# Minibinder design against Clostridium botulinum orotate phosphoribosyltransferase

Target sequence: MSNINVIDILKESDALLEGHFLLSSGRHSNRYCQCAKLLQCPQKAEKVISVIAEKLKEVDFNIIVGPAMGGVIVSYELARQTNKPGIFAERKEGVMCIRRGFEIKKGDKVIISEDVVTTGKSSLEVAKVIEEMGGEVVGIACIVDRRAEDIKTNYPIYSACKLEIETYEKDNCELCKKNIPFVKPGSREQK

Starting binder: LSFEEYERAYYLFEMALADFLEVLRLLNETPDEKVSKSFFFLIDEDMEEAFQYIEQTKDIVGPDNPMVRFAEAFLEYLRRRIAEKDRRYRRRQ

Co-folded model of the target and the binder:
């Protein structure tokens, strides 16, 4: 079904926060995205990922690979909905690799699954591993595509939603001018 | 502190340094006329990842460990460099 409002589900699950945020770079933003908050709820994750699965109906692929950690749950649920195998990549001693006896066979057509695509850096790293094993990456599936308009990827992006996040220099921030206080998201004090 | 815990802390610290060095490379090697919204998104992403590695290191070895103190000083240095690049970007808009 294509009537799913992905943004509303992201907000409902606290996976998308709106406000005033201090980033670790010292820059400010008006939104913060934590897809793990969505993915902890399988029923909501199923609804959101179904938007991606619908887009993949016309795509010829036979296996899904999700980089850990963010891509693993997406890989599983997308695999379940598309009736394809879903596996994951992980780092060993800093190097992205496919382990656990998982295989990419020569000629495999692969979808990479991610929770969020910001620049595509991690997806391209996984794509290189897949291609070295003889697979062909045919696309990247993600819950949130938050790329800036000037980002180009070598692969199609199939997303549940496109999210625009405004960011600001710390000394020229629209939210500071409105006296809206900021919070630092992703802090370890919530753990 | 076990040897295994110290080795894990050192590994996390090295991961933070790798992110820092990539940020420093981007800052040093990207001419101002090539700076874009995506440049800052990449910087923001790398800095957040490094911050999480530093916090995990700190959980293991404590806030006064030299690895943590060095990493936090480096993070603050990079924040200053990012702000300088960001001001130049804003002026060109």
């Amino acid at each position: 079904m294509s009537n799913i409002n992905v943004i509303d589900i992201l907000k409902e699950s606290d996976a998308l926060l709106e406000g005033h945020f201090l980033l670790s770079s010292g820059r400010h933003s008006n939104r913060y995205c934590q897809c793990a908050k969505l993915l902890q709820c399988p029923q909501k994750a199923e609804k959101v990922i179904s938007v991606i699965a619908e887009k993949l109906k016309e795509v010829d692929f036979n296996i899904i690979v999700g980089p850990a950690m963010g891509g693993v749950i997406v890989s599983y649920e997308l695999a379940r909905q598309t009736n394809k195998p879903g596996i994951f990549a992980e780092r060993k001693e800093g190097v992205m690799c496919i382990r656990r006896g998982f295989e990419i066979k020569k000629g495999d057509k692969v979808i990479i699954s991610e929770d969020v695509v910001t620049t595509g850096k991690s997806s391209l790293e996984v794509a290189k591993v897949i291609e070295e094993m003889g697979g062909e990456v045919v696309g990247i599936a993600c819950i949130v595509d938050r790329r800036a308009e000037d980002i180009k990827t070598n692969y199609p992006i199939y997303s549940a939603c496109k999210l625009e996040i405004e960011t600001y220099e710390k000394d020229n921030c629209e939210l500071c001018k409105k006296n809206i206080p900021f919070v630092k998201p992703g802090s370890r004090e919530q753990k | 502190l076990s040897f295994e815990e110290y080795e894990r802390a050192y590994y996390l610290f090295e991961m933070a340094l790798a992110d820092f060095l990539e940020v420093l490379r981007l800052l040093n090697e990207t001419p101002d006329e090539k700076v874009s919204k995506s440049f800052f998104f990449l910087i923001d992403e790398d800095m957040e990842e490094a911050f999480q590695y530093i916090e995990q290191t700190k959980d293991i070895v404590g806030p006064d460990n030299p690895m943590v103190r060095f990493a936090e000083a480096f993070l603050e240095y990079l924040r200053r460099r990012i702000a300088e690049k960001d001001r130049r970007y804003r002026r060109r808009q």

Nothing was assayed; all structures and effects on binding are model predictions.

## Step 1: F40W + F41A

With F40W + F41A introduced, the predicted verdict for binding was little change. Both positions lie on binder helix 2. W40 rested against target R27, as the phenylalanine had. F41 had covered target T118, A148 and T167, whereas the small alanine only grazed that area, which suggested that the ring was dispensable. The starting binder was retained.

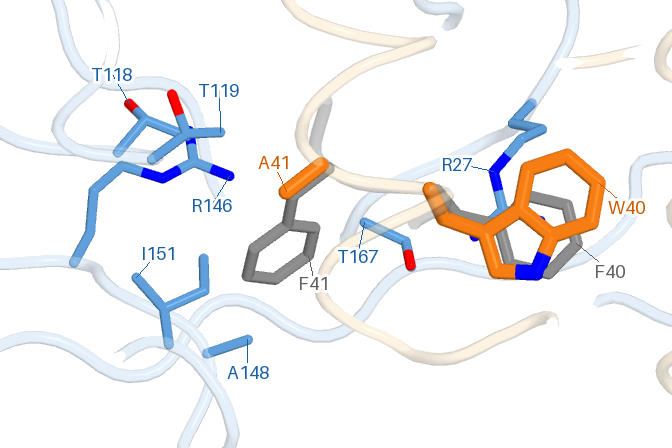
F41A and F40W near target R27, T118 and A148, with old side chains gray, new ones orange and target residues blue. Throughout, dashed lines are the polar contacts of just the one model drawn; the text goes by what most predictions agree on, which may be fewer bonds.

## Step 2: Y11D + F41Q + R90H

For this binder, Y11D + F41Q + R90H was predicted to help binding. Q41 lay against target T118, R147, A148 and I151 and hydrogen-bonded to the backbone of R146 and A148. An amide can satisfy exposed backbone groups as a phenyl ring cannot, a plausible source of the gain.

On binder helix 3, H90 traded the arginine's salt bridge with target E169 for a hydrogen bond to target N172. Position 11, on helix 1, had no lasting contact before or after. No single replacement could be credited, and all three were carried forward.

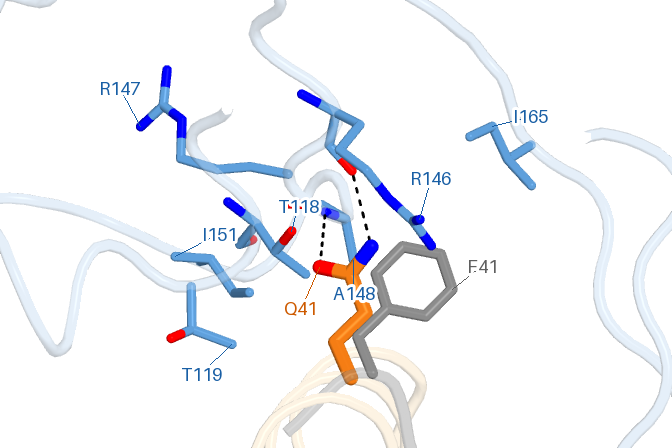
F41Q beside target T118, R146, R147, A148 and I151.

## Step 3: M15Y + S38N + Q41S

Applied to the best design so far, M15Y + S38N + Q41S was expected to be detrimental to binding. S41 lacked the glutamine's hydrogen bonds to the target backbone, probably being too short. N38 still touched target I151, but binder positions 36 and 38 both lost their hydrogen bonds to target D150. Y15 also gave up the methionine's contact with target G94. Any of these losses could have mattered, and the set was dropped.

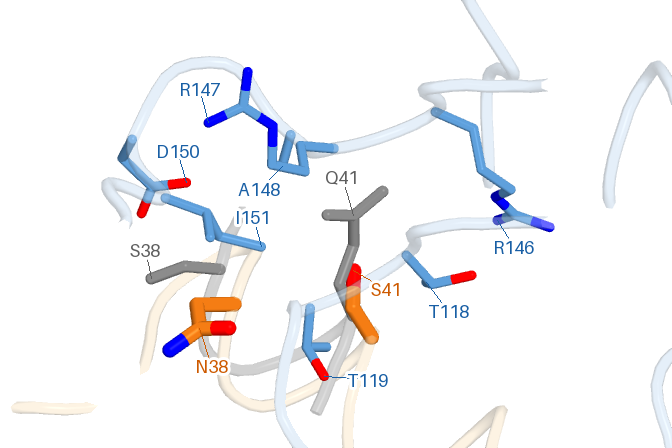
Q41S and S38N near target R146, A148, D150 and I151.

## Step 4: F40R + D44P + D86S

Swapped in together, F40R + D44P + D86S severely impaired predicted binding. The variant could not be placed reliably, so only the old contacts offered clues. Binder F40 had leaned on target R27, D44 and D86 had formed salt bridges with it, and D44 had hydrogen-bonded to target S25. Removing both acids while adding a positive charge probably suited R27 poorly, and proline may have distorted helix 2. None was kept.

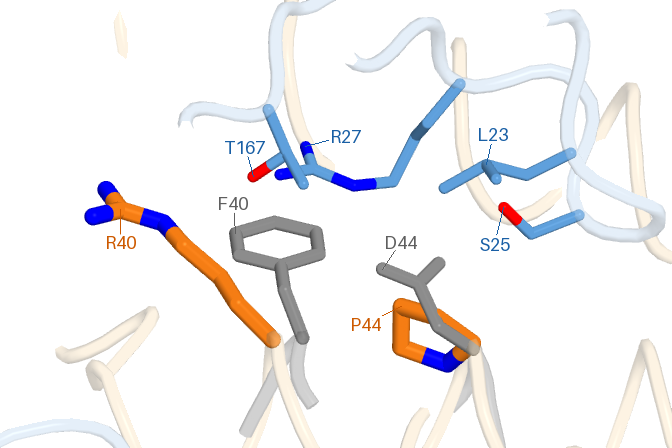
D44P and F40R near target L23, S25 and R27, with the variant laid onto the earlier design's pose.

## Step 5: Q41L + R79V + R87H

The computed verdict on Q41L + R79V + R87H was essentially unchanged binding. L41 touched target T118 and A148 but could not make the glutamine's hydrogen bonds. On helix 3, V79 settled against target S25, giving up a hydrogen bond to the backbone of target S24 but removing a positive charge near target K184. H87 exchanged a salt bridge with target D171 for a hydrogen bond to target E169. Gains and losses may have cancelled, and the best design so far stood.

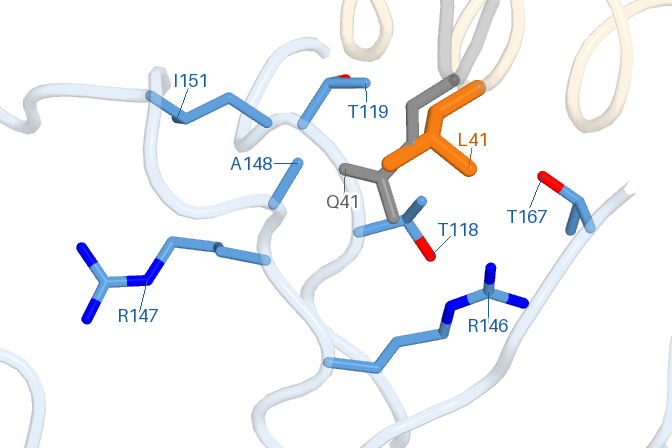
Q41L beside target T118, R146 and A148.

## Step 6: D46E + M47I + I82K

For this binder, D46E + M47I + I82K was predicted to hinder binding greatly. No trustworthy complex emerged. Previously, binder D46 had paired with target K121, M47 had lain over target S24 and S25, and I82 had touched target S25 and R27. Lysine beside R27 could be repelled, and branched isoleucine might fit less well than flexible methionine, but neither effect was isolated. The set was discarded.

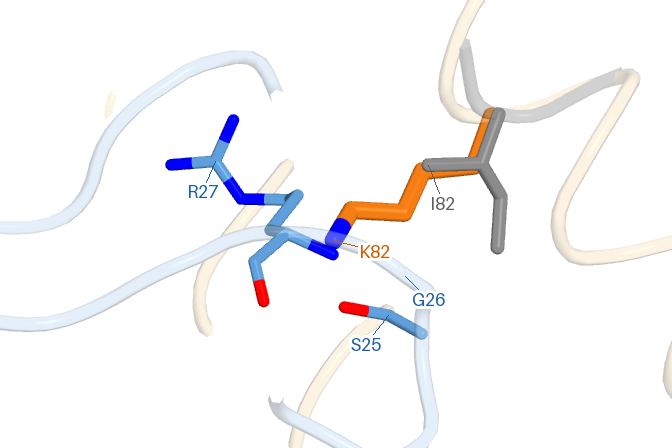
I82K near target S25, G26 and R27, with the variant superimposed on the earlier design's pose.

## Step 7: S36K + R79I

Applied to this binder, S36K + R79I was predicted to be roughly neutral for binding. In the loop before helix 2, K36 rested on target D150 in place of the serine's hydrogen bond. I79 lay against target S25 and G26, losing the arginine's hydrogen bond along with its likely repulsion from target K184. These looked like even trades, and the pair was not adopted at this step.

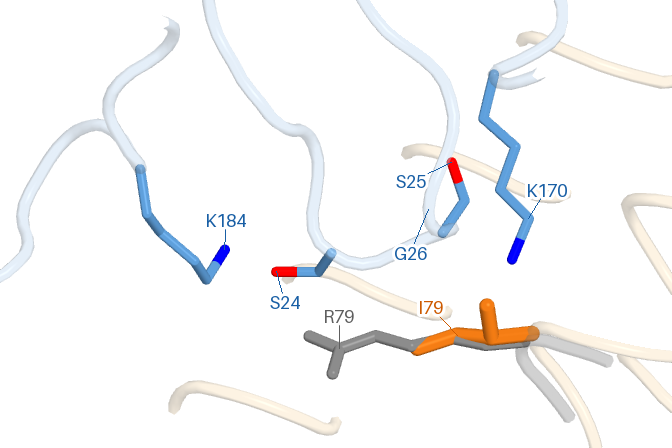
R79I near target S24, S25, G26 and K184.

## Step 8: S36K + R79I + D86G

Swapped into the best design so far, S36K + R79I + D86G boosted modelled binding. K36 and I79 made the same contacts as in step 7, so the comparison pointed to D86G, at least in their company.

Glycine gave up the aspartate's salt bridge with target R27 and only brushed target E169. Meanwhile, binder F40 reached E169 and binder D44 packed against R27. Removing an acid next to E169 may have eased repulsion and made room for those neighbors. All three replacements were carried forward.

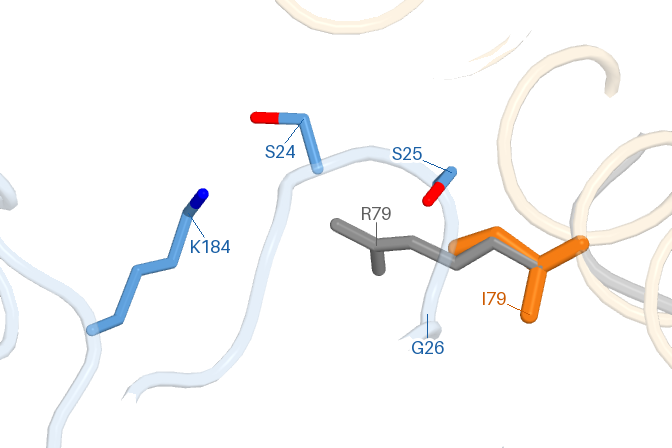
R79I alongside target S24, S25, G26 and K184.

## Step 9: L21R + L42A

With L21R + L42A introduced, the predicted verdict for binding was improvement. Position 21, on helix 1, made no sustained target contact as either residue. On helix 2, L42 had packed against target T119, which the alanine scarcely reached. The contacts did not explain the gain. Both replacements were kept.

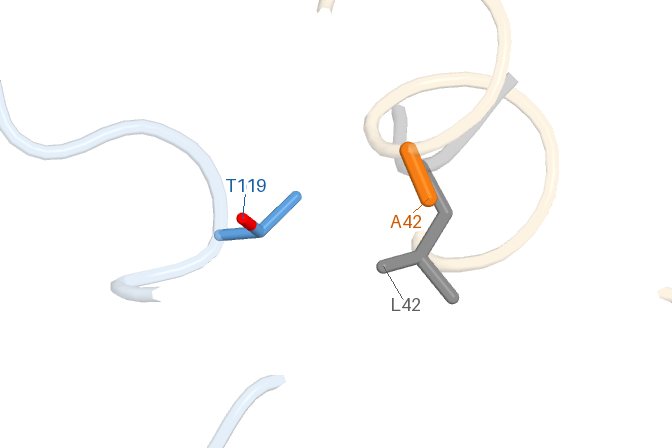
L42A next to target T119.

## Step 10: Q41L + M47W + E48L

For this binder, Q41L + M47W + E48L was expected to hinder binding sharply. The binding mode became uncertain. Leucine at 41 had been tolerated in the step 5 combination, which cast more suspicion on the other replacements. Tryptophan may have been too bulky against target S24 and S25, and L48 could not replicate the glutamate's hydrogen bond to S24. The set was rejected.

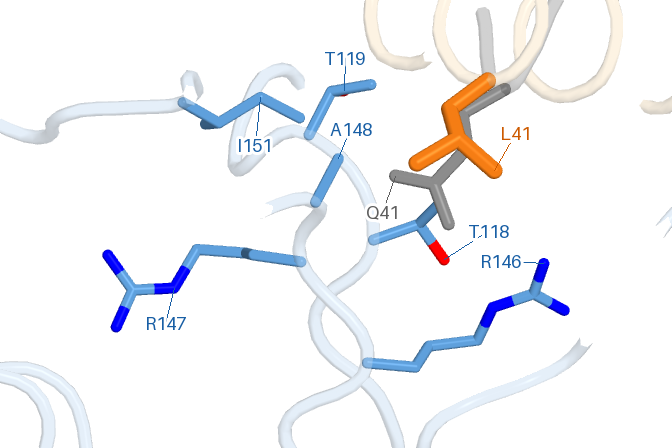
Q41L near target T118, R146, A148 and I151.

## Step 11: E45R + D46Y + I82F

Applied to this binder, E45R + D46Y + I82F was predicted to be highly detrimental to binding. There was no dependable pose to inspect. Binder E45 had hydrogen-bonded to target T119, and D46 had formed a salt bridge with target K121. Replacing these acids with a base and an aromatic residue probably spoiled the charge match, while F82 may have crowded target S25 and R27. None was retained.

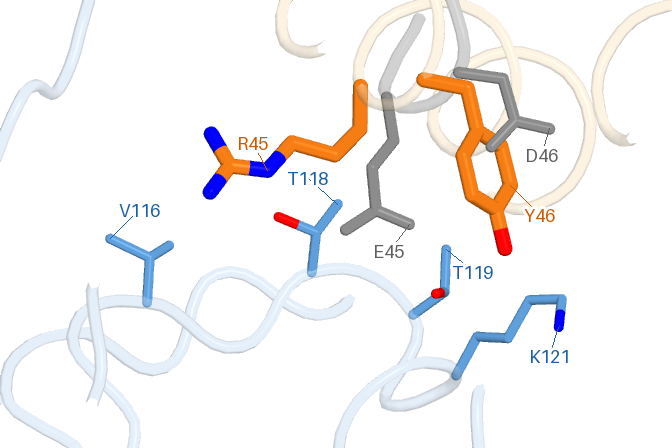
E45R and D46Y near target T118, T119 and K121.

## Step 12: E48D + F51Y

Swapped into the best design so far, E48D + F51Y hardly altered predicted binding. The shorter D48 lost the hydrogen bond to target S24, suggesting that this bond was not essential. Further along helix 2, Y51 lay against target S24 and K184 just as the phenylalanine had. The pair was not carried forward.

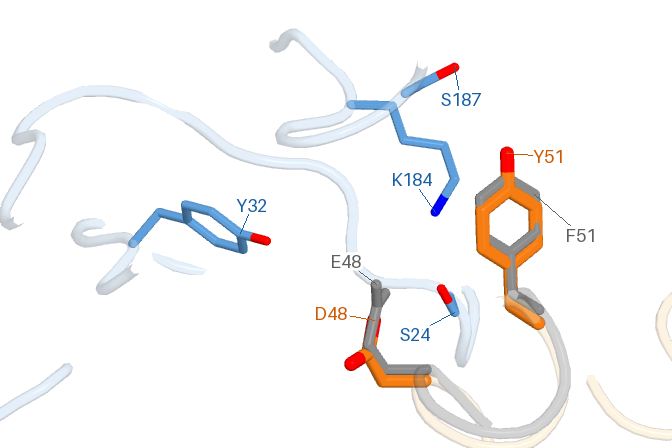
F51Y and E48D near target S24, Y32 and K184.

## Step 13: D44S + E48M

The computed verdict on D44S + E48M was a large impairment of binding. D44 had touched target L23, hydrogen-bonded to target S25 and formed a salt bridge with target R27; serine kept only glancing contact with L23 and S25. M48 exchanged the hydrogen bond to target S24 for packing on target Y32. Since that bond had been expendable in step 12, losing D44 was the likelier cause, although methionine may have contributed. Both were dropped.

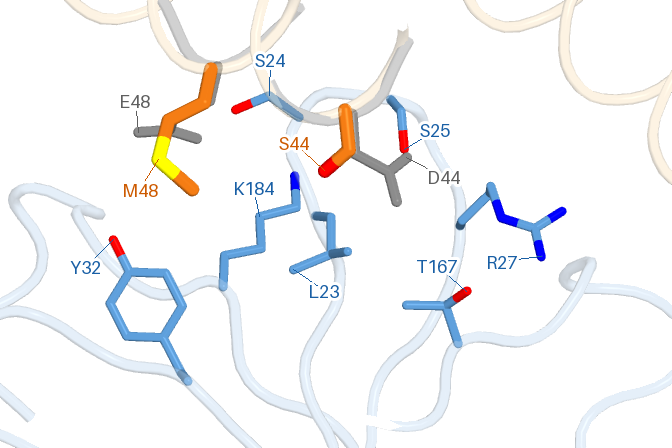
D44S and E48M among target L23, S24, S25, R27 and Y32.

## Step 14: Q41F + I43M + M47Y

For this binder, Q41F + I43M + M47Y was predicted to hinder binding severely. No convincing placement was found. F41 restored the starting residue, which could not hydrogen-bond to the target backbone, and I43 had only skimmed target S25. Y47 again put a large ring where methionine had met target S24 and S25. Crowding there was plausible but unproven, and the set was discarded.

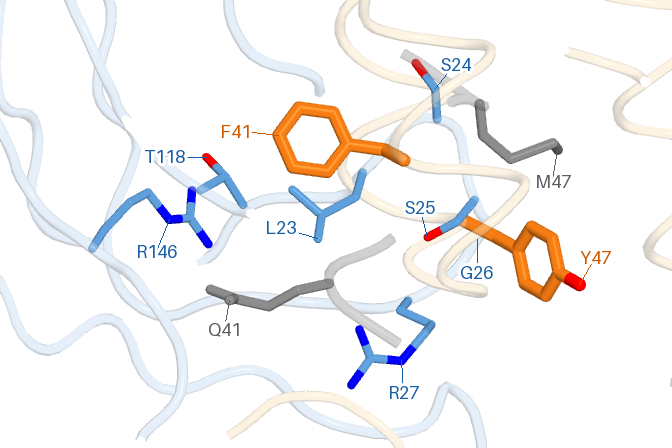
Q41F and M47Y near target S24, S25, T118 and R146, with the variant overlaid on the earlier design's pose.

## Step 15: K34E + G86E

Applied to this binder, K34E + G86E was predicted to be detrimental to binding. Loop position 34 had no persistent contact either way. E86 restored a salt bridge with target R27 but also lay against the like-charged target E169. Binder F40 lost its contact with E169, and binder H90 its hydrogen bond to target N172. As in step 8, an acid at 86 appeared to cost more than its salt bridge returned, though K34E could not be excluded. Neither was kept.

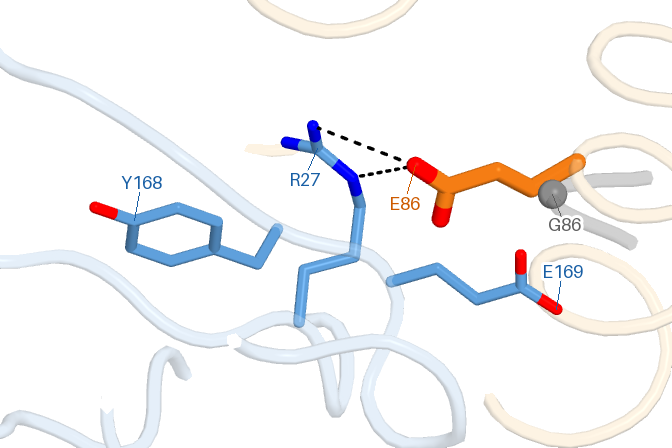
G86E beside target R27, Y168 and E169.

## Final design and target preferences

The best design overall came from step 9 and carried Y11D + L21R + S36K + F41Q + L42A + R79I + D86G + R90H. Its predicted binding was far better than that of the starting binder, and its modelled interface was confident.

Final binder: LSFEEYERAYDLFEMALADFREVLRLLNETPDEKVKKSFFQAIDEDMEEAFQYIEQTKDIVGPDNPMVRFAEAFLEYLIRRIAEKGRRYHRRQ

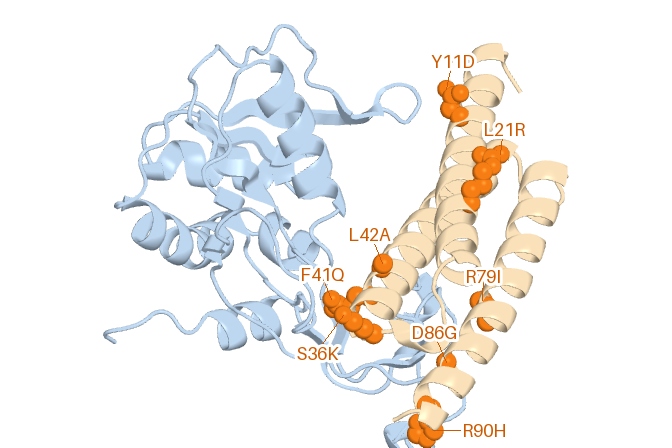
The whole final complex, with the target pale blue, the binder pale orange and side chains that differ from the start as orange spheres.

The predictions favored an interface carried by binder helix 2, with acids at 44 for target S25 and R27, at 45 for target T119 and at 46 for target K121. Polar binder residues suited exposed hydrogen-bonding groups: S38 at target D150, and Q41 at the backbone of target R146 and A148, although Q41 was not indispensable. Binder F40 covered target R27, while M47, F51, I79 and I82 supplied nonpolar packing around target S24 and S25. On helix 3, the favored design had glycine at 86 beside target E169, with R87 and H90 meeting target D171 and N172.

The predictions disfavored sets that removed D44, replaced M47 or I82, added positive charge near target R27 or K121, or returned an acid to position 86. Because the replacements came in groups, these preferences remained inferences.